The binder covers a largely hydrophobic patch on a ThiS family protein from Chloroflexota, formed by two short helical stretches, neighbouring loops and the strand leading into the C-terminal tail, with charged residues along its rim. Nothing here has been assayed: all structures and effects on binding are model predictions.

Target sequence: MSVKVNVHYFLPHLTRDQDIVEVYGNTVDECLEQFISEYPKAREWLFREDGNLSNLVDVRVNLESSEPEGLAKPVKDGDEILLVMMISGG

Starting binder, 64 residues: DILANMIELYNLIEKEINDMKEEYEDPEEFKKEAEEFLEYAIKLIKEQGFEEFAKEVEDLKKSL

Predicted starting complex, target first:
Amino acid sequence: MSVKVNVHYFLPHLTRDQDIVEVYGNTVDECLEQFISEYPKAREWLFREDGNLSNLVDVRVNLESSEPEGLAKPVKDGDEILLVMMISGG
Amino acid sequence: DILANMIELYNLIEKEINDMKEEYEDPEEFKKEAEEFLEYAIKLIKEQGFEEFAKEVEDLKKSL
Repeated sequence: MSVKVNVHYFLPHLTRDQDIVEVYGNTVDECLEQFISEYPKAREWLFREDGNLSNLVDVRVNLESSEPEGLAKPVKDGDEILLVMMISGG
Repeated sequence: DILANMIELYNLIEKEINDMKEEYEDPEEFKKEAEEFLEYAIKLIKEQGFEEFAKEVEDLKKSL
């Protein structure tokens, strides 16, 4: 079983127009790192140079906010991580 | 802040367009792929209520 990363509300171009990419990981951070290992260009869109999550992206797990845990939020098999473009991002 | 996010988003979009220009040898294929990418970005920007910013990205699309 795996975790789904959904980019439909972000930029599917980064994944060559696949809305959903399956990854493995126990936290949001681990899943996003595996996602980036498959799609390296995504790093500049998801992370700042200081290693923190970009203000341009809001991360939700099964439609729920990942706050306050953020990147440390636990995930399990069958969960869906939704990436949403957030220009207001603060 | 919102302005800083708009600037960063615009810069990332430009970088992606420049990367695509070097990736595609056929200018017509580059233009087609770049326009599709920009149209998607414009749609998302408008859905978030930033229509004036979307016009900046529309101008970028027209400059292809």

Target residues are always labelled as such; all others belong to the binder. Each trial mutates the working design, meaning the best so far, and is compared with it.

Trial 1 is L9F+E16K+D19S, all in helix 1. L9 sits against target W45, L56, M85 and I87, while E16 forms a salt bridge with target K41, which D19 also touches. The variant ranks worse and cannot be placed reliably. K16 may repel the target lysine, and F9 may crowd its site.

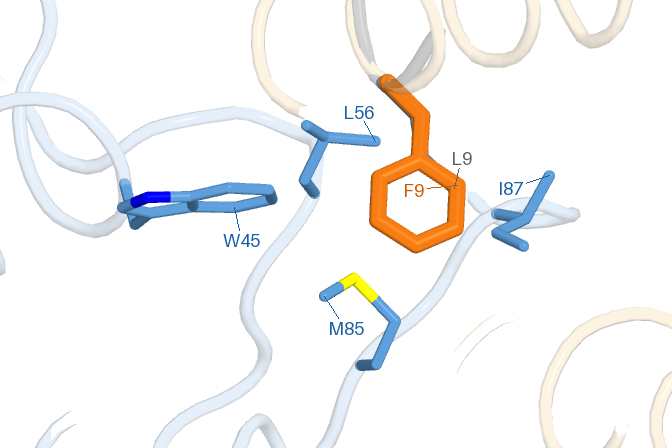
L9F among target W45, L56, M85 and I87, with the old side chain gray, the new one orange and target residues blue. Throughout, dashed lines are the polar contacts of just the one model drawn; a bond that most other predictions lack is treated as absent in the text.

Trial 2, I2V+Q48N, shortens two residues facing the tail. I2 touches target S88, and Q48 in helix 2 hydrogen-bonds to the backbone of target M85 and I87. Predicted affinity falls. V2 meets target G89 and N48 still touches target I87, but positions 48 and 5 both lose their hydrogen bonds. Giving these up without replacement probably hurts.

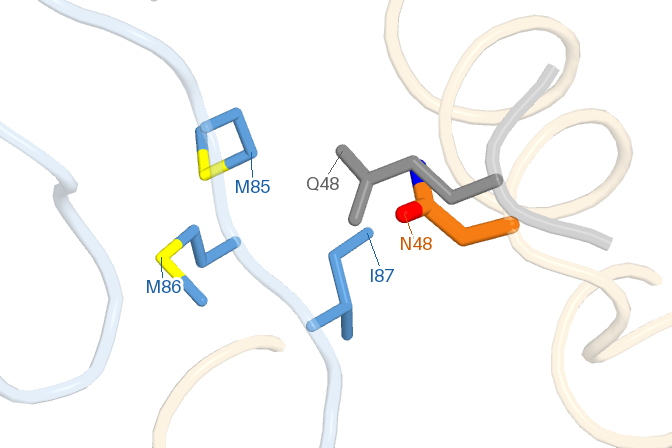
Q48N beside target M85, M86 and I87.

In trial 3, L12I+F53W, the original L12 in helix 1 lies against target E44 and W45, and F53 in helix 3 against target I87. The result is a far poorer predicted binder, with no dependable pose. Isoleucine branches nearer the backbone and tryptophan is bulkier, so either could disturb the fit.

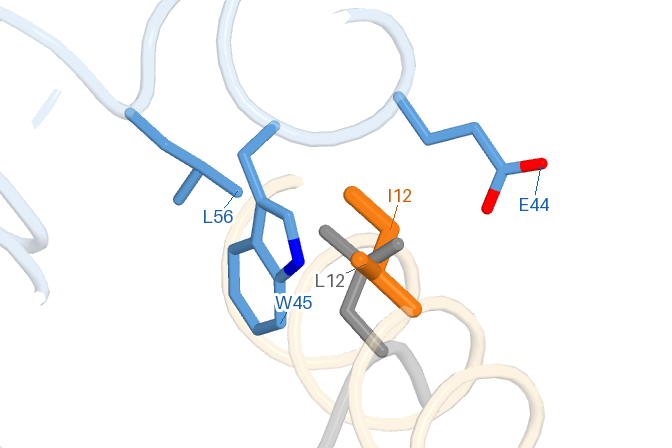
L12I near target E44, W45 and L56.

Trial 4, L12Y+I45L, changes the same leucine along with I45, a helix 2 contact for target I87. It ranks far worse, and its placement is uncertain. Position 12 may need leucine's particular shape, though neither trial changes it alone.

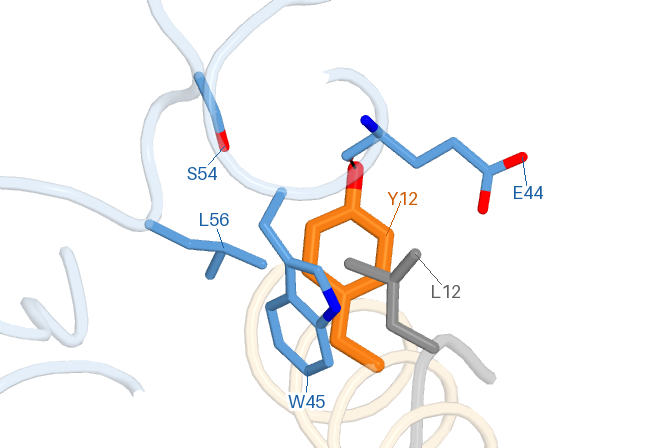
L12Y with target E44, W45, S54 and L56.

Trial 5 makes I2S+E8K in helix 1, where I2 touches target S88 and E8 rests on target L56. Predicted affinity rises, and this becomes the working design. Both contacts survive, K8 adds a hydrogen bond to target S54, and N5 gains one to the backbone of target M86. These bonds plausibly outweigh some packing lost by Q48 and F53.

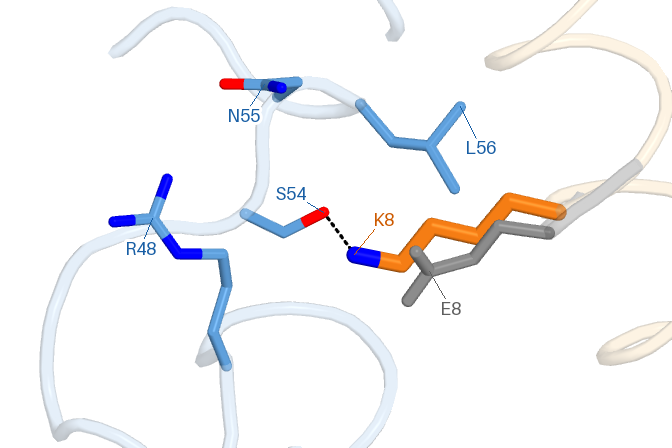
E8K beside target R48, S54, N55 and L56.

Trial 6 is K15R+E16L+F37A+Q48Y. K15 and E16 form salt bridges with target E44 and K41 respectively, F37 in helix 2 contacts target L11, H13 and W45, and Q48 bonds to the tail backbone. The set is predicted to weaken binding greatly. No reliable complex emerges, but removing the F37 ring could leave a sizeable hole.

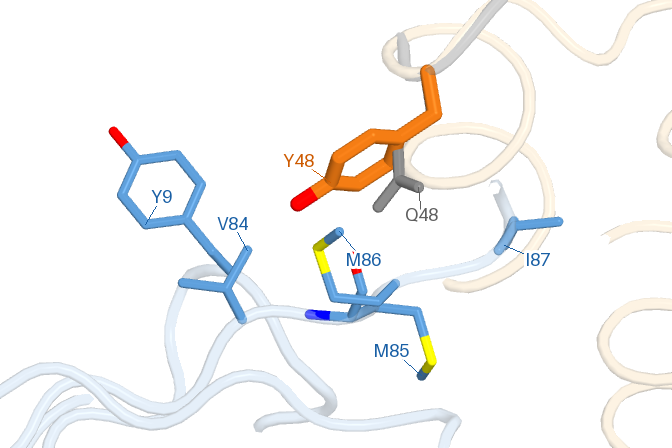
Q48Y, overlaid on the working design's pose, near target Y9, M85 and I87.

Trial 7 introduces N5R+D19K. N5 hydrogen-bonds to the backbone of target M86 and I87, whereas D19 only grazes target K41. Predicted affinity drops sharply, and the binding mode is unresolved. Arginine may be too long to reproduce those bonds, and K19 puts a positive charge near the target lysine.

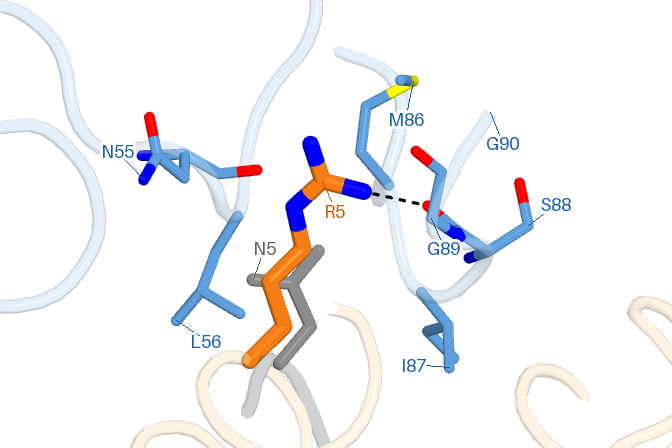
N5R between target N55, L56 and the tail from M86 to G90.

Trial 8, N5L+L12D+F37L+L44T, alters the same asparagine, two contacts with target W45 (L12 and F37), and L44, which touches target F10 from helix 2. It ranks far worse, without a trustworthy pose. Burying aspartate beside target E44 is likely costly, though four simultaneous changes obscure the cause.

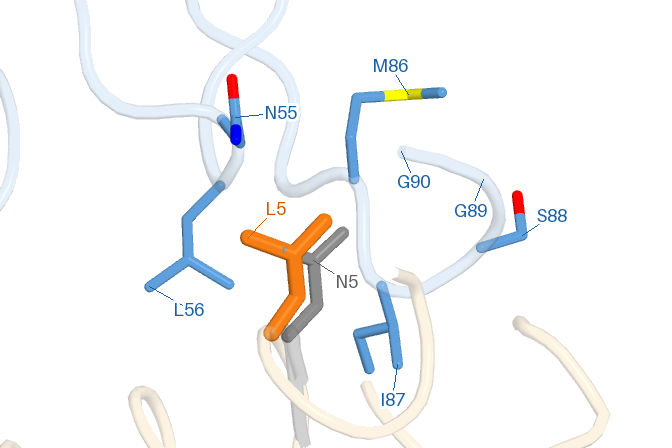
N5L, overlaid on the working design's pose, near target L56, M86 and I87.

Trial 9 is D1T+S2P+L9Y+I45V. D1 brushes the target's terminal glycines, S2 touches target S88, L9 occupies the hydrophobic centre, and I45 meets target I87. This is a much poorer predicted binder. Y9 keeps leucine's partners, but T1 has no stable contact, P2 and V45 only skim the tail, and F37 loses target L11. Looser packing and a hydroxyl in nonpolar surroundings may both contribute.

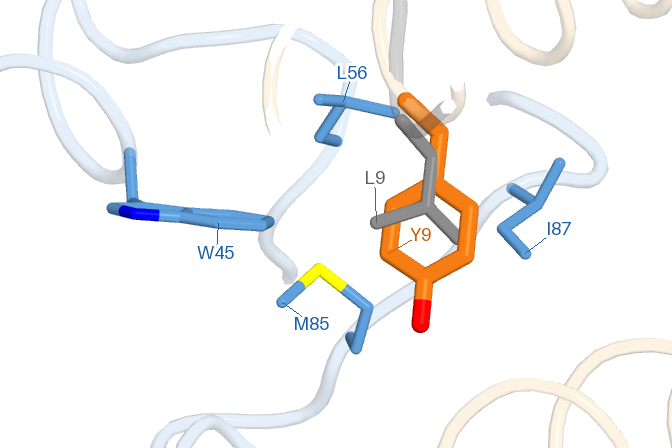
L9Y among target W45, L56, M85 and I87.

Trial 10 combines D1M+E16D+Y40V+F50H. D1 lies by the tail's tip, E16 bonds to target H13 and K41, Y40 in helix 2 touches target P12 and bonds to the target H8 backbone, and loop residue F50 covers target I87 and S88. Predicted affinity falls steeply. The model cannot settle on a pose; perhaps the shorter D16 and V40 no longer reach their partners.

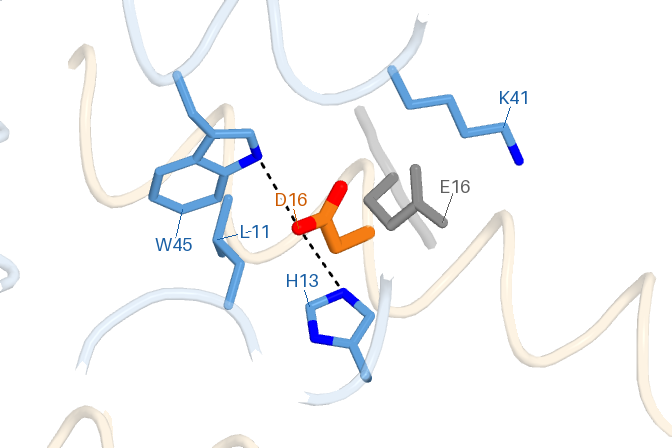
E16D near target L11, H13, K41 and W45.

Trial 11 is L12A+E23L+F37W+L44H. L12 and F37 flank target W45, E23 in helix 1 pairs with target K41, and L44 touches target F10. It ranks far worse and has no convincing placement. Reshaping the packing around the target tryptophan while deleting a salt bridge could account for this.

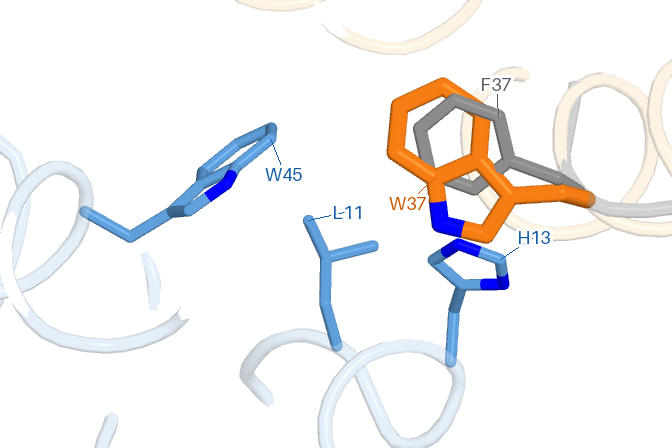
F37W, overlaid on the working design's pose, with target L11, H13 and W45.

Trial 12 makes E16W+A41M+Q48G+F50Q. E16 bonds to target H13 and K41, A41 in helix 2 has no stable target contact, and Q48 and F50 hold the tail. The combination is predicted to strengthen binding, and all four mutations carry forward.

W16 spreads across target L11, H13, L14, K41 and W45, and M41 reaches target W45 too. G48 forms a backbone-to-backbone hydrogen bond with target G89, Q50 bonds to the target S88 backbone, and Y40 now bonds to that of target F10. N5 loses its bond to target M86. Extra nonpolar burial and a rearranged hold on the tail probably repay the lost polar contacts, but no single mutation can take the credit.

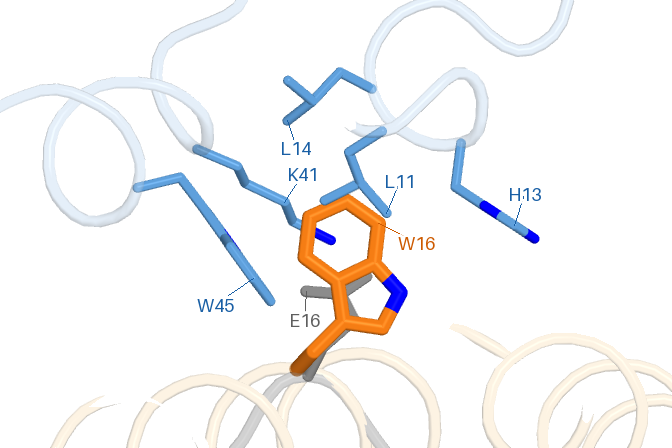
E16W among target L11, H13, L14, K41 and W45.

Trial 13 is L12K+E23A+Y40E+L44I. L12 still lies on target E44 and W45, E23 pairs with target K41, Y40 lines target F10 through H13, and L44 now touches target M85. The variant ranks far worse, leaving its contacts uncertain. Charges at 12 and 40 probably cost too much to bury, even with target E44 near the lysine.

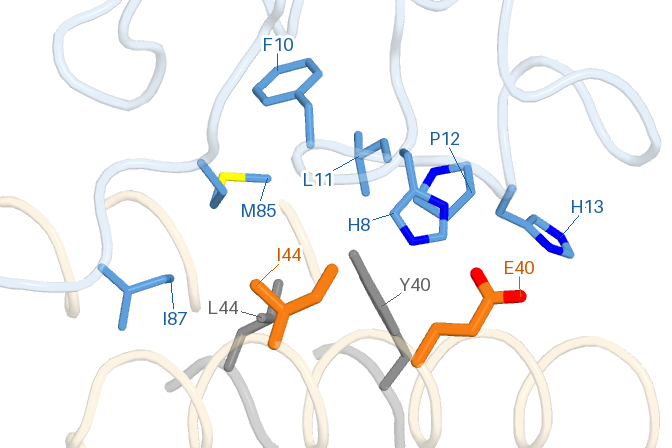
Y40E+L44I with target H8, F10 through H13, M85 and I87.

Trial 14, Y24N+Y40N+M41D, replaces a loop tyrosine grazing target R16, the ring over target P12, and the methionine on target W45. Predicted binding is much weaker. N24 and D41 make no lasting contact, and N40 only brushes target P12 and H13. Lost packing and the missing Y40 hydrogen bond are the likely causes.

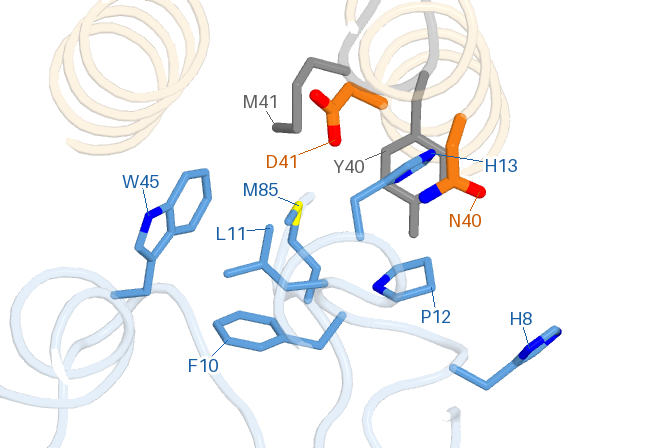
Y40N+M41D near target F10, P12, H13 and W45.

Trial 15 is L9I+L12M+Y40N+G48S. Both leucines contact target W45, while Y40 and G48 bond to the backbone of target F10 and G89 respectively. Predicted affinity falls a long way. M12 keeps its partners and adds target L56, but I9 and F37 lose target W45. N40 and S48 touch target P12 and I87 without the old hydrogen bonds. Several anchors appear to loosen together.

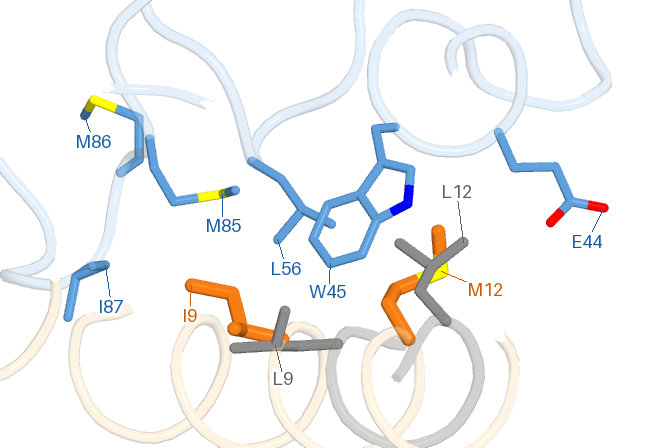
L9I+L12M with target E44, W45, L56, M85 and I87.

Trial 16, L12F+Y40K+G48E+Q50H, changes the leucine on target W45, the tyrosine on target P12, and both residues bonded to the tail. It is a far poorer predicted binder with no clear docking geometry. Crowding at 12 or 48 and loss of the Y40 ring are all plausible reasons.

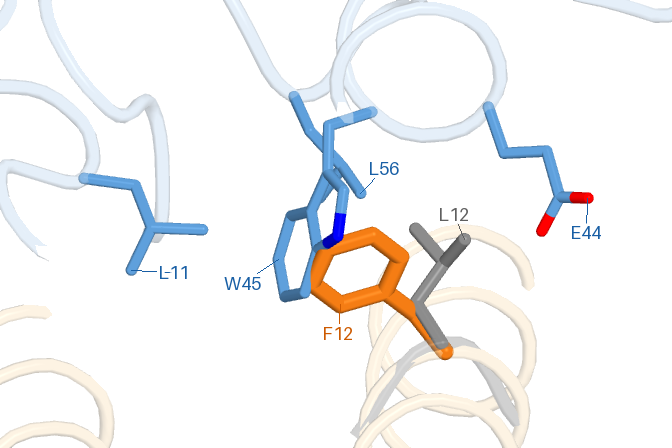
L12F, overlaid on the working design's pose, near target L11, E44, W45 and L56.

Trial 17 pairs N5M+E35K. N5 by now only skims target N55 and L56, and E35 in helix 2 has no consistent target contact. The ranking is essentially unchanged, so the working design stays. M5 rests more fully on those two residues and K35 remains off the interface, suggesting the added packing is worth little here.

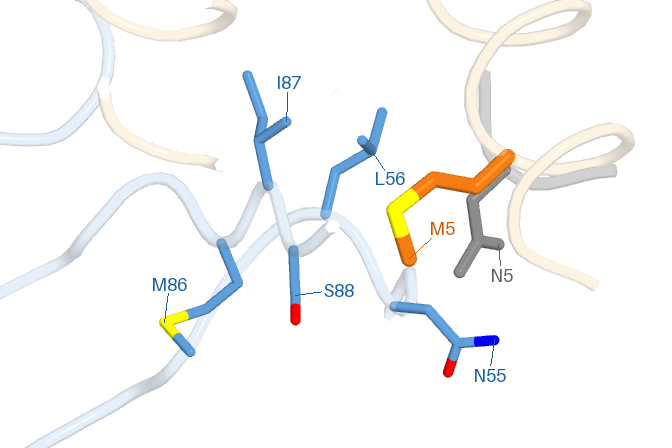
N5M beside target N55, L56 and M86 through S88.

Trial 18 is D1S+N5M+L44M. D1 has no stable partner, N5 again skims target N55 and L56, and L44 contacts target M85. The variant ranks better and is kept. S1 stays free, M5 packs as in trial 17, and M44 retains target M85. Flexible methionine might fit better at 44, or serine might help at the helix start, but the contacts do not explain the gain.

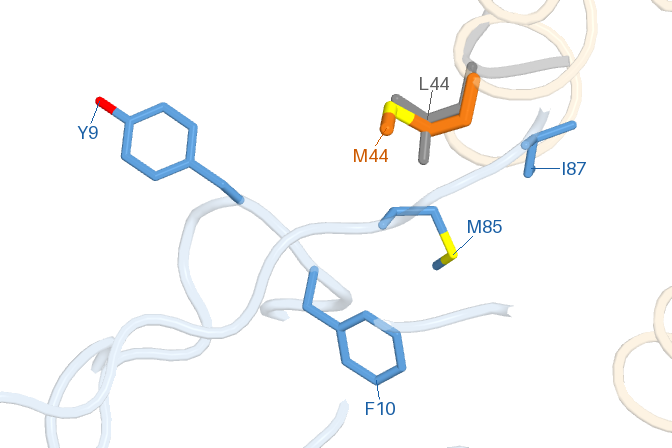
L44M near target Y9, F10, M85 and I87.

The best design overall is that of trial 18, which carries D1S+I2S+N5M+E8K+E16W+A41M+L44M+Q48G+F50Q. It ranks far better than the start and has a confidently predicted interface.

Final binder: SSLAMMIKLYNLIEKWINDMKEEYEDPEEFKKEAEEFLEYMIKMIKEGGQEEFAKEVEDLKKSL

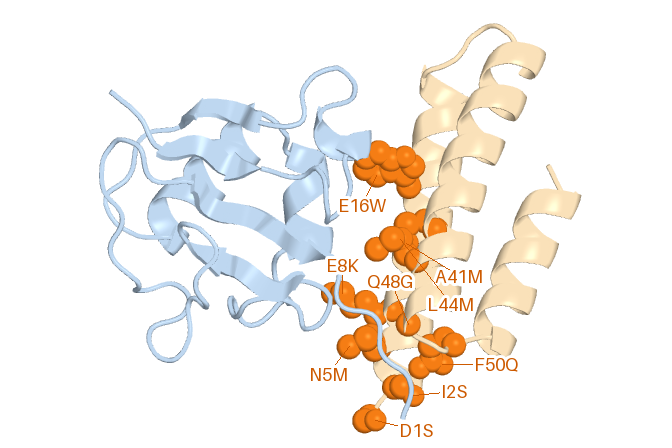
The final complex, with the target pale blue, the binder pale orange and side chains that differ from the start as orange spheres.

The predictions favor a hydrophobic cluster around target W45: leucines at 9 and 12, aromatic W16 and F37, and methionine at 41. Y40 supplies both a ring and a hydrogen bond along target F10 through H13, while M5, M6 and M44 extend the packing to target L56, I87 and M85. At the edges they favor polar contacts, with E23 opposite target K41 and a small G48 and polar Q50 bonding to the tail backbone.

They argue against reshaping L9 or L12, replacing F37 or Y40, putting charges into the hydrophobic cluster, and dropping tail hydrogen bonds without forming others. Since every trial changes several residues, these preferences are firmer for the combinations than for any one position.